# Fitting an antibody to a STAS/SEC14 domain protein

A largely helical protein surface poses a mixed chemical problem. Its nonpolar side chains lie beside hydroxyls and charged groups, so a binder must cover the former without stranding the latter away from water or a partner. Here that surface belongs to a STAS/SEC14 domain-containing protein from Adhaeribacter, and the binder is an antibody Fv.

Target sequence: MLHKTISPHFENECCSIEHHPDAGCVMMTWKGLLPSQAFREIYMQALSLFRMHGYSKLLTDARRMKTIGSADAEWVISYWMPSAIAAGFRFNAIVESDYIFNQDSLNNIIEKTDPLLVTFKYFKDPETALFWLKSC

Starting antibody: VH: QVQLKQSGAELMKPGASVKISCKATGYTFDFYVIEWVKQRPGHGLEWIGEIHPDIGFTNYNEKFKGKATLTADTSSNTAYMQLSSLTSEDSAVYYCARLDFSSDRGPYYLRMKFWGQGTSVTVSS VL: DIQLTQSPASLSASVGETVTITCRASGNVLIFLAWYQQKQGKSPQLLVYNAKNLADGVPSRFSGSGSGTQYSLKINSLQPEDFGNYYCQHLGGAFNTFGGGTKLELK

Predicted structure:
């Protein structure tokens, strides 16, 4: 399979971001604890990629992701989500967290998002998540 | 009550730089995005860019990259815009505004409800 | 990049008339379109957000409508204070974008 561009890469203490131009997808691989500054930085990088490239798809690998703080969850719901939707975000594949409290935090964000605007789907591994995103 | 107070009018020479301030009161400055808008005399409104004060993230209209630099000081609740290499095209009124967004239930929204009073910059020949 | 085309660029009307200003987007702006009024020498004031929601304190004679790429601001029974400039805005997309403006003048 021929790749046409090299994806930018960004990484901080809580997550690494890749993007796949051929799939139109941003990929987040979360690492553990979520200091607020680093957490929001990752989301802003993803937003920048949606704005710059017109991508519509996000893979969130949350298997090692720990609890999202309540203020950060509210920031995602209230600022990031409408901004991303306005930039063309439509599909989010979520690879399930190993941590019960983070599952609640993610579910709260998902439950507050209009399903006509963004389609969320859960997966156990990133390969099947990416396969689904390519079919969207 | 939310207020954005901008610094006063500036008369500048070509080639110089100017820094406009936007001081926020009546809300938690760190948690809201500050938008910047240009309006030349007899022209419409033109978006310059935005800054997220809590993390320092900026997003610029491509036209203004290299011209405008946005910063924020959370200790003084003040956002700044610096304009460099001034020309007559930079003569305008510049506004800051707070981006408002929904906090919980209901439809998503983004809106600019609260605006500063504007700062006039005049670049003489 | 989304571009917004307002029409008309200027409009003359009398007190009591009903006017409509339109804003056409070069691509789908979903729900993220706003309308502003700006009087001479003043900062812009938000009238409508999310295409149809009136901002607090805006008289009910103002209404917004539209979807997709076509949007309108309607002002019923114009009052003297309604004369001035009107702008549409898309928030979101690649960057925030304003329309070119409509000057509403007393006939």
């Amino acid at each position: 399979m021929l790749h046409k561009t090299i994806s930018p890469h960004f990484e901080n203490e809580c997550c690494s971001i890749e993007h796949h131009p051929d799939a139109g997808c941003v990929m987040m691989t979360w690492k553990g604890l979520l200091p607020s500054q680093a957490f929001r930085e990752i989301y802003m990088q993803a937003l920048s990629l949606f704005r710059m490239h017109g991508y519509s798809k996000l893979l969130t690998d949350a298997r090692r992701m720990k609890t999202i703080g309540s203020a950060d969850a509210e920031w995602v719901i209230s600022y990031w989500m409408p901004s991303a939707i306005a930039a063309g975000f439509r599909f989010n594949a979520i690879v399930e967290s190993d941590y019960i409290f983070n599952q609640d935090s993610l579910n709260n964000i998902i439950e507050k998002t209009d399903p006509l605007l963004v389609t969320f789907k859960y997966f156990k591994d990133p390969e099947t998540a990416l396969f689904w995103l390519k079919s969207c | 009550q939310v207020q954005l107070k901008q610094s006063g009018a500036e008369l500048m020479k070509p080639g110089a730089s100017v820094k406009i301030s936007c001081k926020a009161t009546g809300y938690t400055f760190d948690f809201y995005v500050i938008e910047w808008v240009k309006q030349r005399p007899g022209h419409g409104l033109e978006w310059i860019g935005e800054i997220h004060p809590d993390i320092g993230f900026t997003n610029y209209n491509e036209k203004f990259k290299g011209k405008a630099t946005l910063t924020a000081d959370t200790s003084s609740n003040t956002a700044y815009m610096q304009l460099s290499s001034l020309t007559s095209e930079d003569s305008a009124v510049y506004y800051c505004a707070r981006l408002d967004f929904s906090s919980d239930r209901g439809p998503y929204y983004l809106r600019m409800k609260f605006w500063g009073q504007g700062t006039s910059v005049t670049v003489s020949s | 990049d989304i571009q917004l085309t307002q029409s008309p660029a200027s409009l003359s009307a009398s007190v009591g008339e009903t006017v409509t200003i339109t804003c056409r987007a070069s691509g789908n702006v979903l729900i993220f379109l706003a309308w502003y009024q700006q009087k001479q020498g003043k900062s812009p004031q938000l009238l409508v957000y999310n295409a149809k929601n009136l901002a607090d304190g805006v008289p009910s004679r103002f209404s917004g409508s539209g979807s997709g790429t076509q949007y309108s601001l309607k002002i019923n029974s114009l009052q003297p204070e309604d004369f001035g400039n009107y702008y549409c805005q898309h928030l979101g997309g690649a960057f925030n974008t304003f329309g070119g403006g409509t000057k509403l003048e007393l006939k």

None of these antibodies has been made or assayed; all structures and binding effects are computed. Antibody residues are marked heavy or light and numbered sequentially along each chain. Each variant is built from and compared with the parent sequence, the best design up to that point.

## Heavy-chain contacts with target Arg40, Tyr79 and Pro82

What does heavy Asp54Pro/Tyr108Ala do? Heavy Asp54 forms a salt bridge with target Arg40, while heavy Tyr108 lies against target Met81, Pro82, Ile85 and Leu117.

Prediction: Computed binding goes down, and the antibody cannot be placed reliably. Losing either the charge or the broad aromatic contact could be responsible.

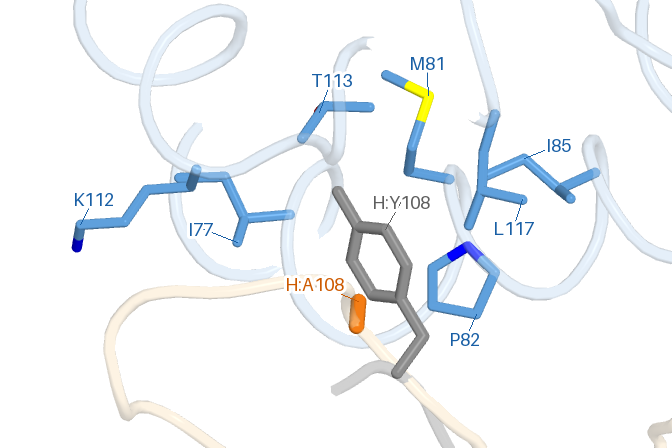
Heavy Tyr108Ala near target Met81, Pro82, Ile85 and Leu117, with the old side chain gray, the new one orange and target residues blue. The close-ups each come from a single predicted structure, whose polar contacts are dashed; the text counts only contacts that most of the models share.

How does heavy Leu99His fare? The leucine, in CDR-H3, rests against target Tyr79.

Prediction: The variant underperforms in silico. Its contacts are uncertain, but a polar imidazole probably suits this spot beside the tyrosine less well than a hydrocarbon does.

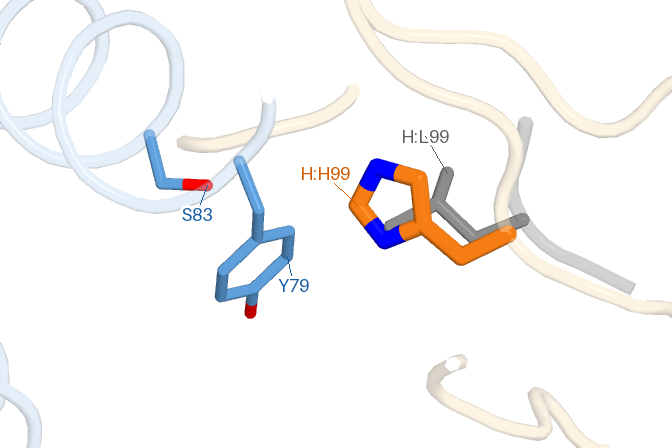
Heavy Leu99His with target Tyr79 and Ser83.

What follows from heavy Leu99Phe/Leu110Val? These leucines touch target Tyr79 and Pro82, respectively.

Prediction: Predicted binding is weaker, with no dependable model of the complex. Both replacements are nonpolar, which suggests that size and shape matter at one or both positions.

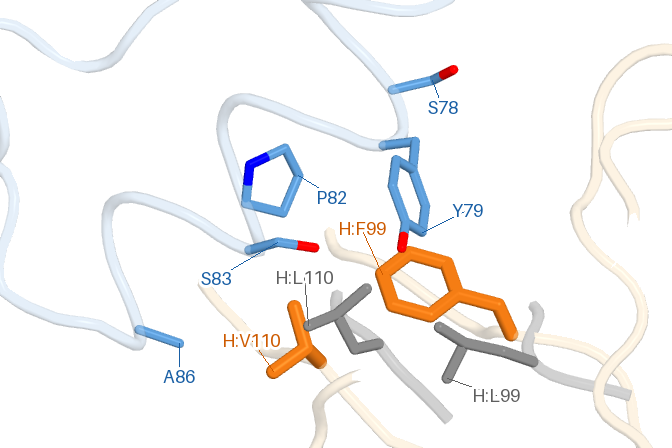
Heavy Leu99Phe/Leu110Val near target Ser78, Tyr79 and Pro82.

What happens with heavy Asp54Arg/Leu110Ala? The aspartate pairs with target Arg40, and the leucine covers target Pro82.

Prediction: The pair is expected to reduce affinity, and the binding geometry is unresolved. Arginine may repel target Arg40, and alanine may fall short of the proline.

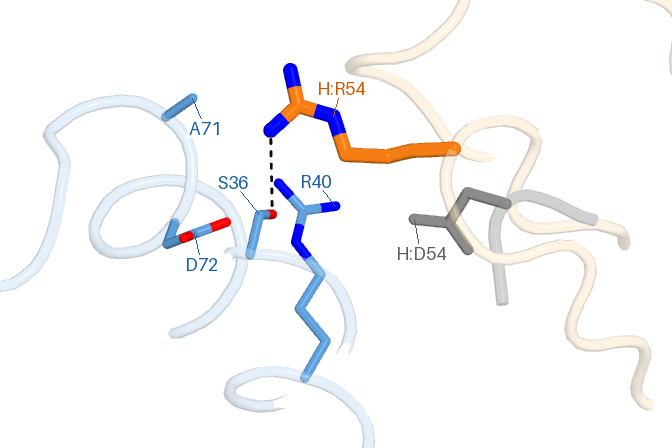
Heavy Asp54Arg with target Ser36, Arg40, Ala71 and Asp72.

And heavy Asp54Leu alone? It replaces the partner of target Arg40 with an uncharged side chain of similar shape.

Prediction: Computed binding drops. No clear arrangement emerges, but this single mutation points to a role for the carboxylate.

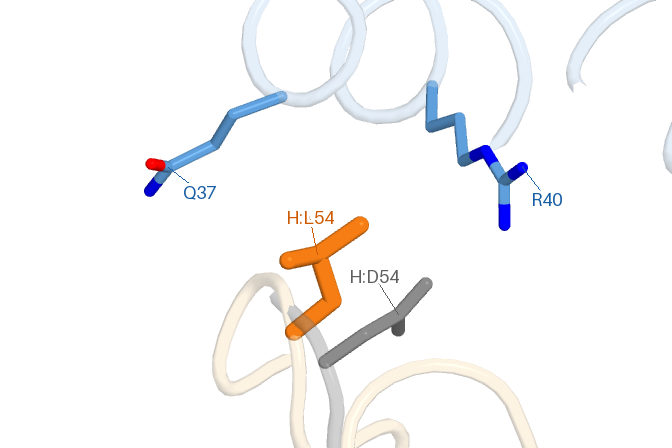
Heavy Asp54Leu beside target Gln37 and Arg40.

## Along the target helix from Ser78 to Ala86

What is the effect of light Phe32Trp/Gly92Asp? The phenylalanine sits on target Ile85 and Ala86, and the glycine only grazes that alanine.

Prediction: This variant underperforms in silico and has no trustworthy placement. The larger ring may crowd the helix, or the aspartate may fit poorly where there was no side chain.

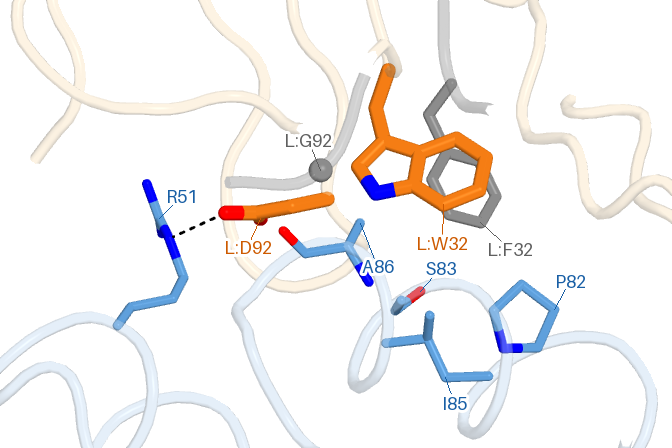
Light Phe32Trp/Gly92Asp near target Arg51, Ile85 and Ala86.

How does heavy Phe101Met compare? The phenylalanine, in CDR-H3, leans on target Ser78 and Tyr79.

Prediction: Predicted binding is much stronger, and the mutation joins the parent sequence. Methionine touches the same residues, while light Phe95 gains contact with target Ala87. A flexible side chain may settle against the helix better than a rigid ring, though the contacts alone do not explain so large a gain.

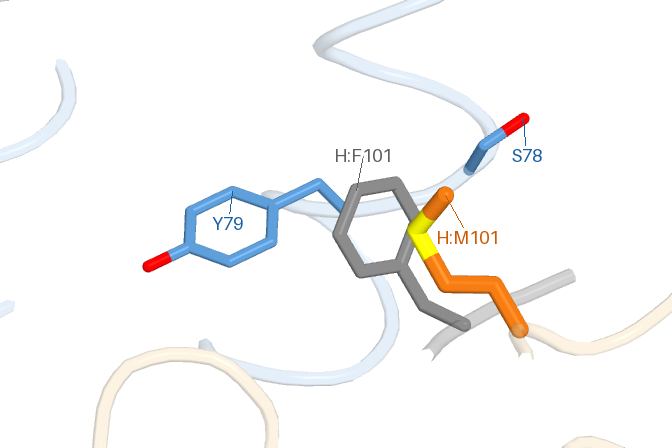
Heavy Phe101Met against target Ser78 and Tyr79.

## The CDR-H2 salt bridge and the CDR-H3 tyrosine

What does heavy Asp54Gly/Tyr108Leu do to this parent sequence? The aspartate still pairs with target Arg40, and the tyrosine covers target Pro82, Ile85 and Leu117.

Prediction: Computed binding falls sharply, leaving the new contacts unknown. Loss of the salt bridge might suffice, so leucine's ability to replace the tyrosine remains open.

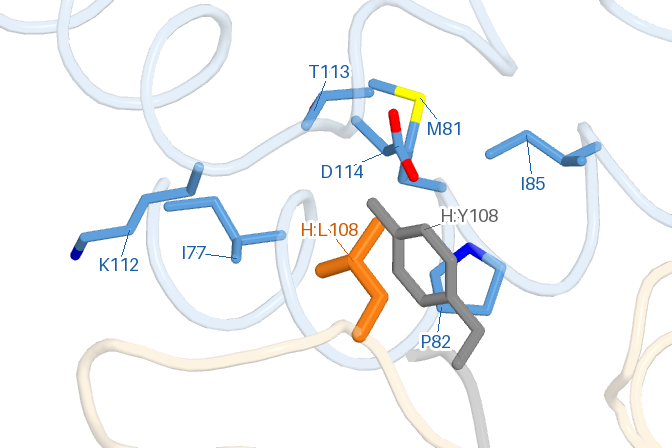
Heavy Tyr108Leu near target Pro82, Ile85 and Asp114.

What about heavy Asp54Glu? It keeps the negative charge that meets target Arg40 and adds one methylene.

Prediction: The mutation is expected to reduce affinity greatly, and the complex cannot be modelled with confidence. Together with the leucine result, this suggests that the position needs both the charge and the short reach of aspartate.

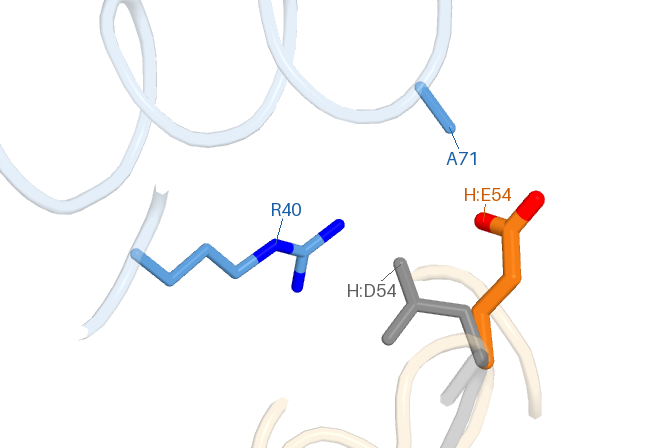
Heavy Asp54Glu, overlaid on the pose of the parent sequence, with target Arg40 and Ala71.

## The light-chain loops and their surroundings

What comes of heavy Phe31Asn with light Phe95Tyr? Heavy Phe31 has no lasting target contact, whereas light Phe95 lies against target Leu47, Arg51 and Ala87.

Prediction: Predicted binding is far weaker. The asparagine also makes no consistent contact, and the tyrosine retains only target Arg51. Its hydroxyl may be unwelcome in a partly nonpolar patch, although an indirect effect of the heavy-chain mutation is possible.

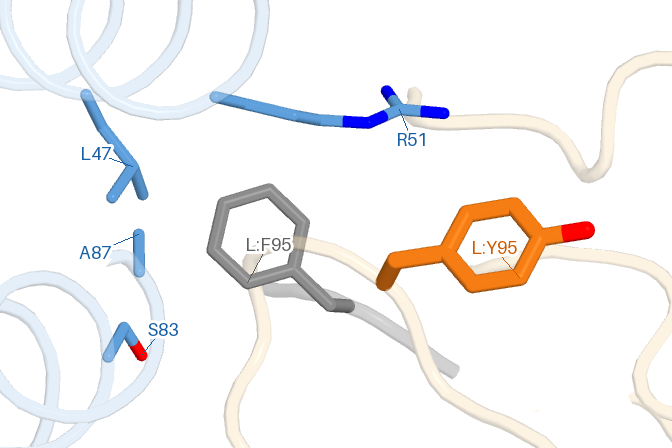
Light Phe95Tyr with target Leu47, Arg51, Ser83 and Ala87.

How does heavy Glu50Gly with light Gly92Gln perform? The glutamate touches and hydrogen-bonds to target Tyr79, and light Gly92 now makes a backbone hydrogen bond to target Ser83.

Prediction: It underperforms by a wide margin in silico, without a reliable binding geometry. Removing the carboxylate may leave the tyrosine without a partner, and glutamine may distort CDR-L3.

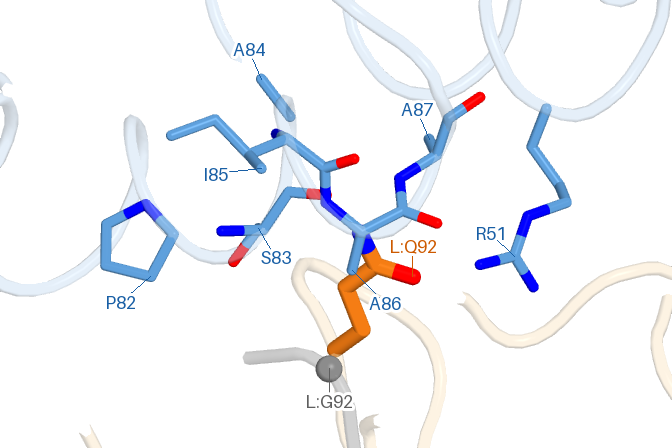
Light Gly92Gln, overlaid on the pose of the parent sequence, near target Arg51, Ser83 and Ala86.

What does light Phe32Leu change? The ring covers target Ile85 and Ala86.

Prediction: Computed binding goes down steeply. Leucine touches target Pro82 instead, and heavy Phe57 loses contact with target Arg40. The smaller side chain apparently cannot cover the same patch, and the earlier tryptophan variant gives no sign that a larger one helps.

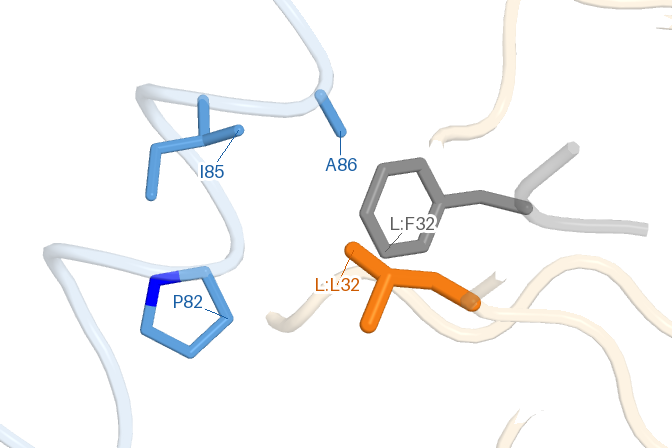
Light Phe32Leu with target Pro82, Ile85 and Ala86.

What results from heavy Tyr108Gly with light Gly93Asn? The tyrosine rests on target Pro82, Ile85 and Leu117, while light Gly93 brushes target Tyr79 and Ser83.

Prediction: Predicted binding is much weaker, and the antibody's position is uncertain. Removing the ring probably sacrifices packing, but the asparagine could also crowd the interface.

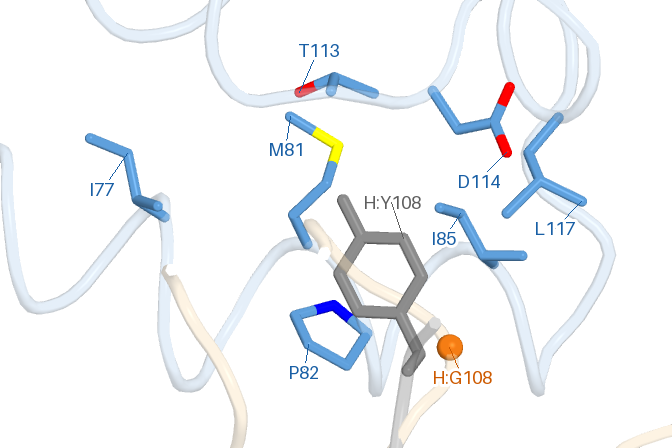
Heavy Tyr108Gly near target Pro82, Ile85 and Leu117.

How does light Leu30Met/Ala94Pro fare? The leucine contacts target Ile85 and Ala86, and the alanine makes a backbone hydrogen bond to target Ser83.

Prediction: Computed binding goes up, and both mutations enter the parent sequence. Proline trades the hydrogen bond for packing against target Met44 and Leu47, while methionine only skims target Ile85, Ala86 and Arg90. Elsewhere, heavy Arg105 reaches target Lys112, heavy Tyr108 touches target Asp114 and hydrogen-bonds to its backbone, and light Phe95 leaves target Ala87. Proline may help by covering nonpolar surface and stiffening CDR-L3, but neither mutation is tested alone.

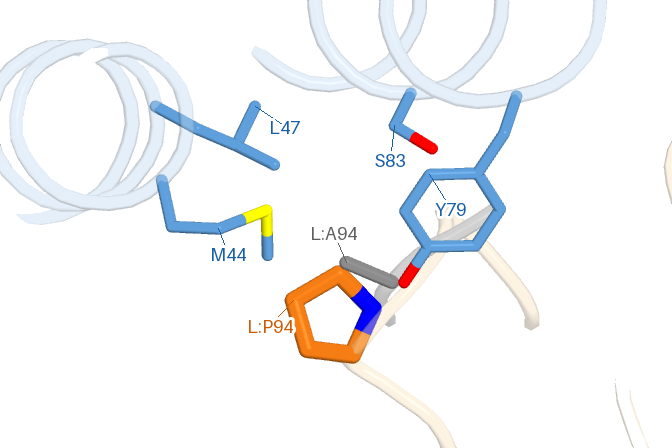
Light Ala94Pro with target Met44, Leu47, Tyr79 and Ser83.

## The heavy-chain edges near target Met44 and Lys112

What does heavy Phe57Leu/Asp104Glu do? The phenylalanine lies across target Arg40, Glu41 and Met44, and the aspartate has no persistent target partner.

Prediction: The pair is expected to enhance affinity and is kept. Leucine contacts only target Arg40, glutamate just reaches target Lys112, and heavy Ile55 loses its backbone hydrogen bond to target Gln37. Attraction to the lysine may contribute, but these contacts do not clearly explain the gain.

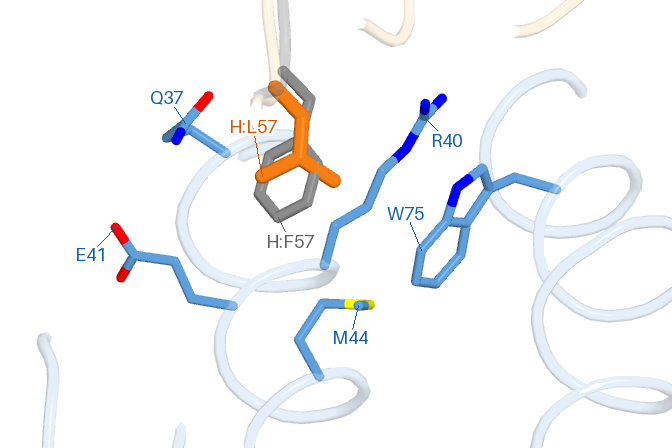
Heavy Phe57Leu near target Gln37, Arg40, Glu41 and Met44.

## The whole interface

The best design combines heavy Phe57Leu/Phe101Met/Asp104Glu with light Leu30Met/Ala94Pro. It far outperforms the starting antibody in silico, and its interface is modelled with confidence.

Final sequence: VH: QVQLKQSGAELMKPGASVKISCKATGYTFDFYVIEWVKQRPGHGLEWIGEIHPDIGLTNYNEKFKGKATLTADTSSNTAYMQLSSLTSEDSAVYYCARLDMSSERGPYYLRMKFWGQGTSVTVSS VL: DIQLTQSPASLSASVGETVTITCRASGNVMIFLAWYQQKQGKSPQLLVYNAKNLADGVPSRFSGSGSGTQYSLKINSLQPEDFGNYYCQHLGGPFNTFGGGTKLELK

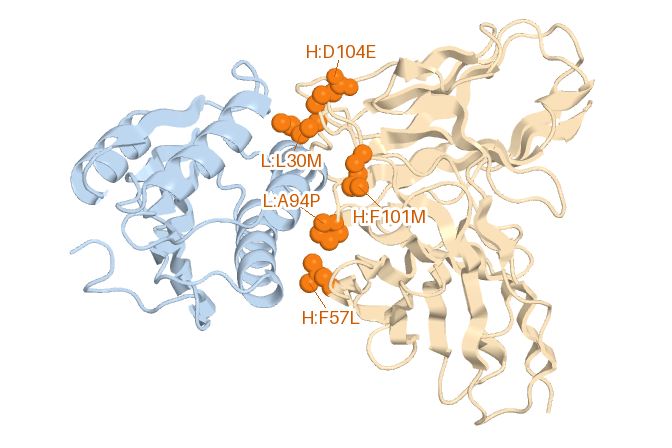
The final complex, with the target pale blue, the antibody pale orange and the mutated side chains as orange spheres.

The predictions favor a binder that surrounds target Tyr79 with nonpolar side chains at heavy Val33, Leu99 and Met101, alongside heavy His52 and a hydrogen bond from heavy Glu50. That methionine is the only gain traced to a single mutation. For target Arg40, they favor aspartate at heavy position 54, where even glutamate is a poor substitute.

Target Pro82, Ile85 and Ala86 appear to want broad hydrophobic cover, supplied by light Phe32 and heavy Tyr108 and Leu110, although those heavy residues are mutated only in pairs. In CDR-L3, the favored design keeps light Gly92 and Gly93 near target Ser83 and lays light Pro94 and Phe95 across target Met44, Leu47 and Arg51.

The clearest changes to avoid are replacing heavy Asp54, putting histidine at heavy position 99 and shrinking light Phe32. The paired variants also caution against trimming heavy Glu50, Tyr108 or Leu110, enlarging the CDR-L3 glycines and adding a hydroxyl to light Phe95.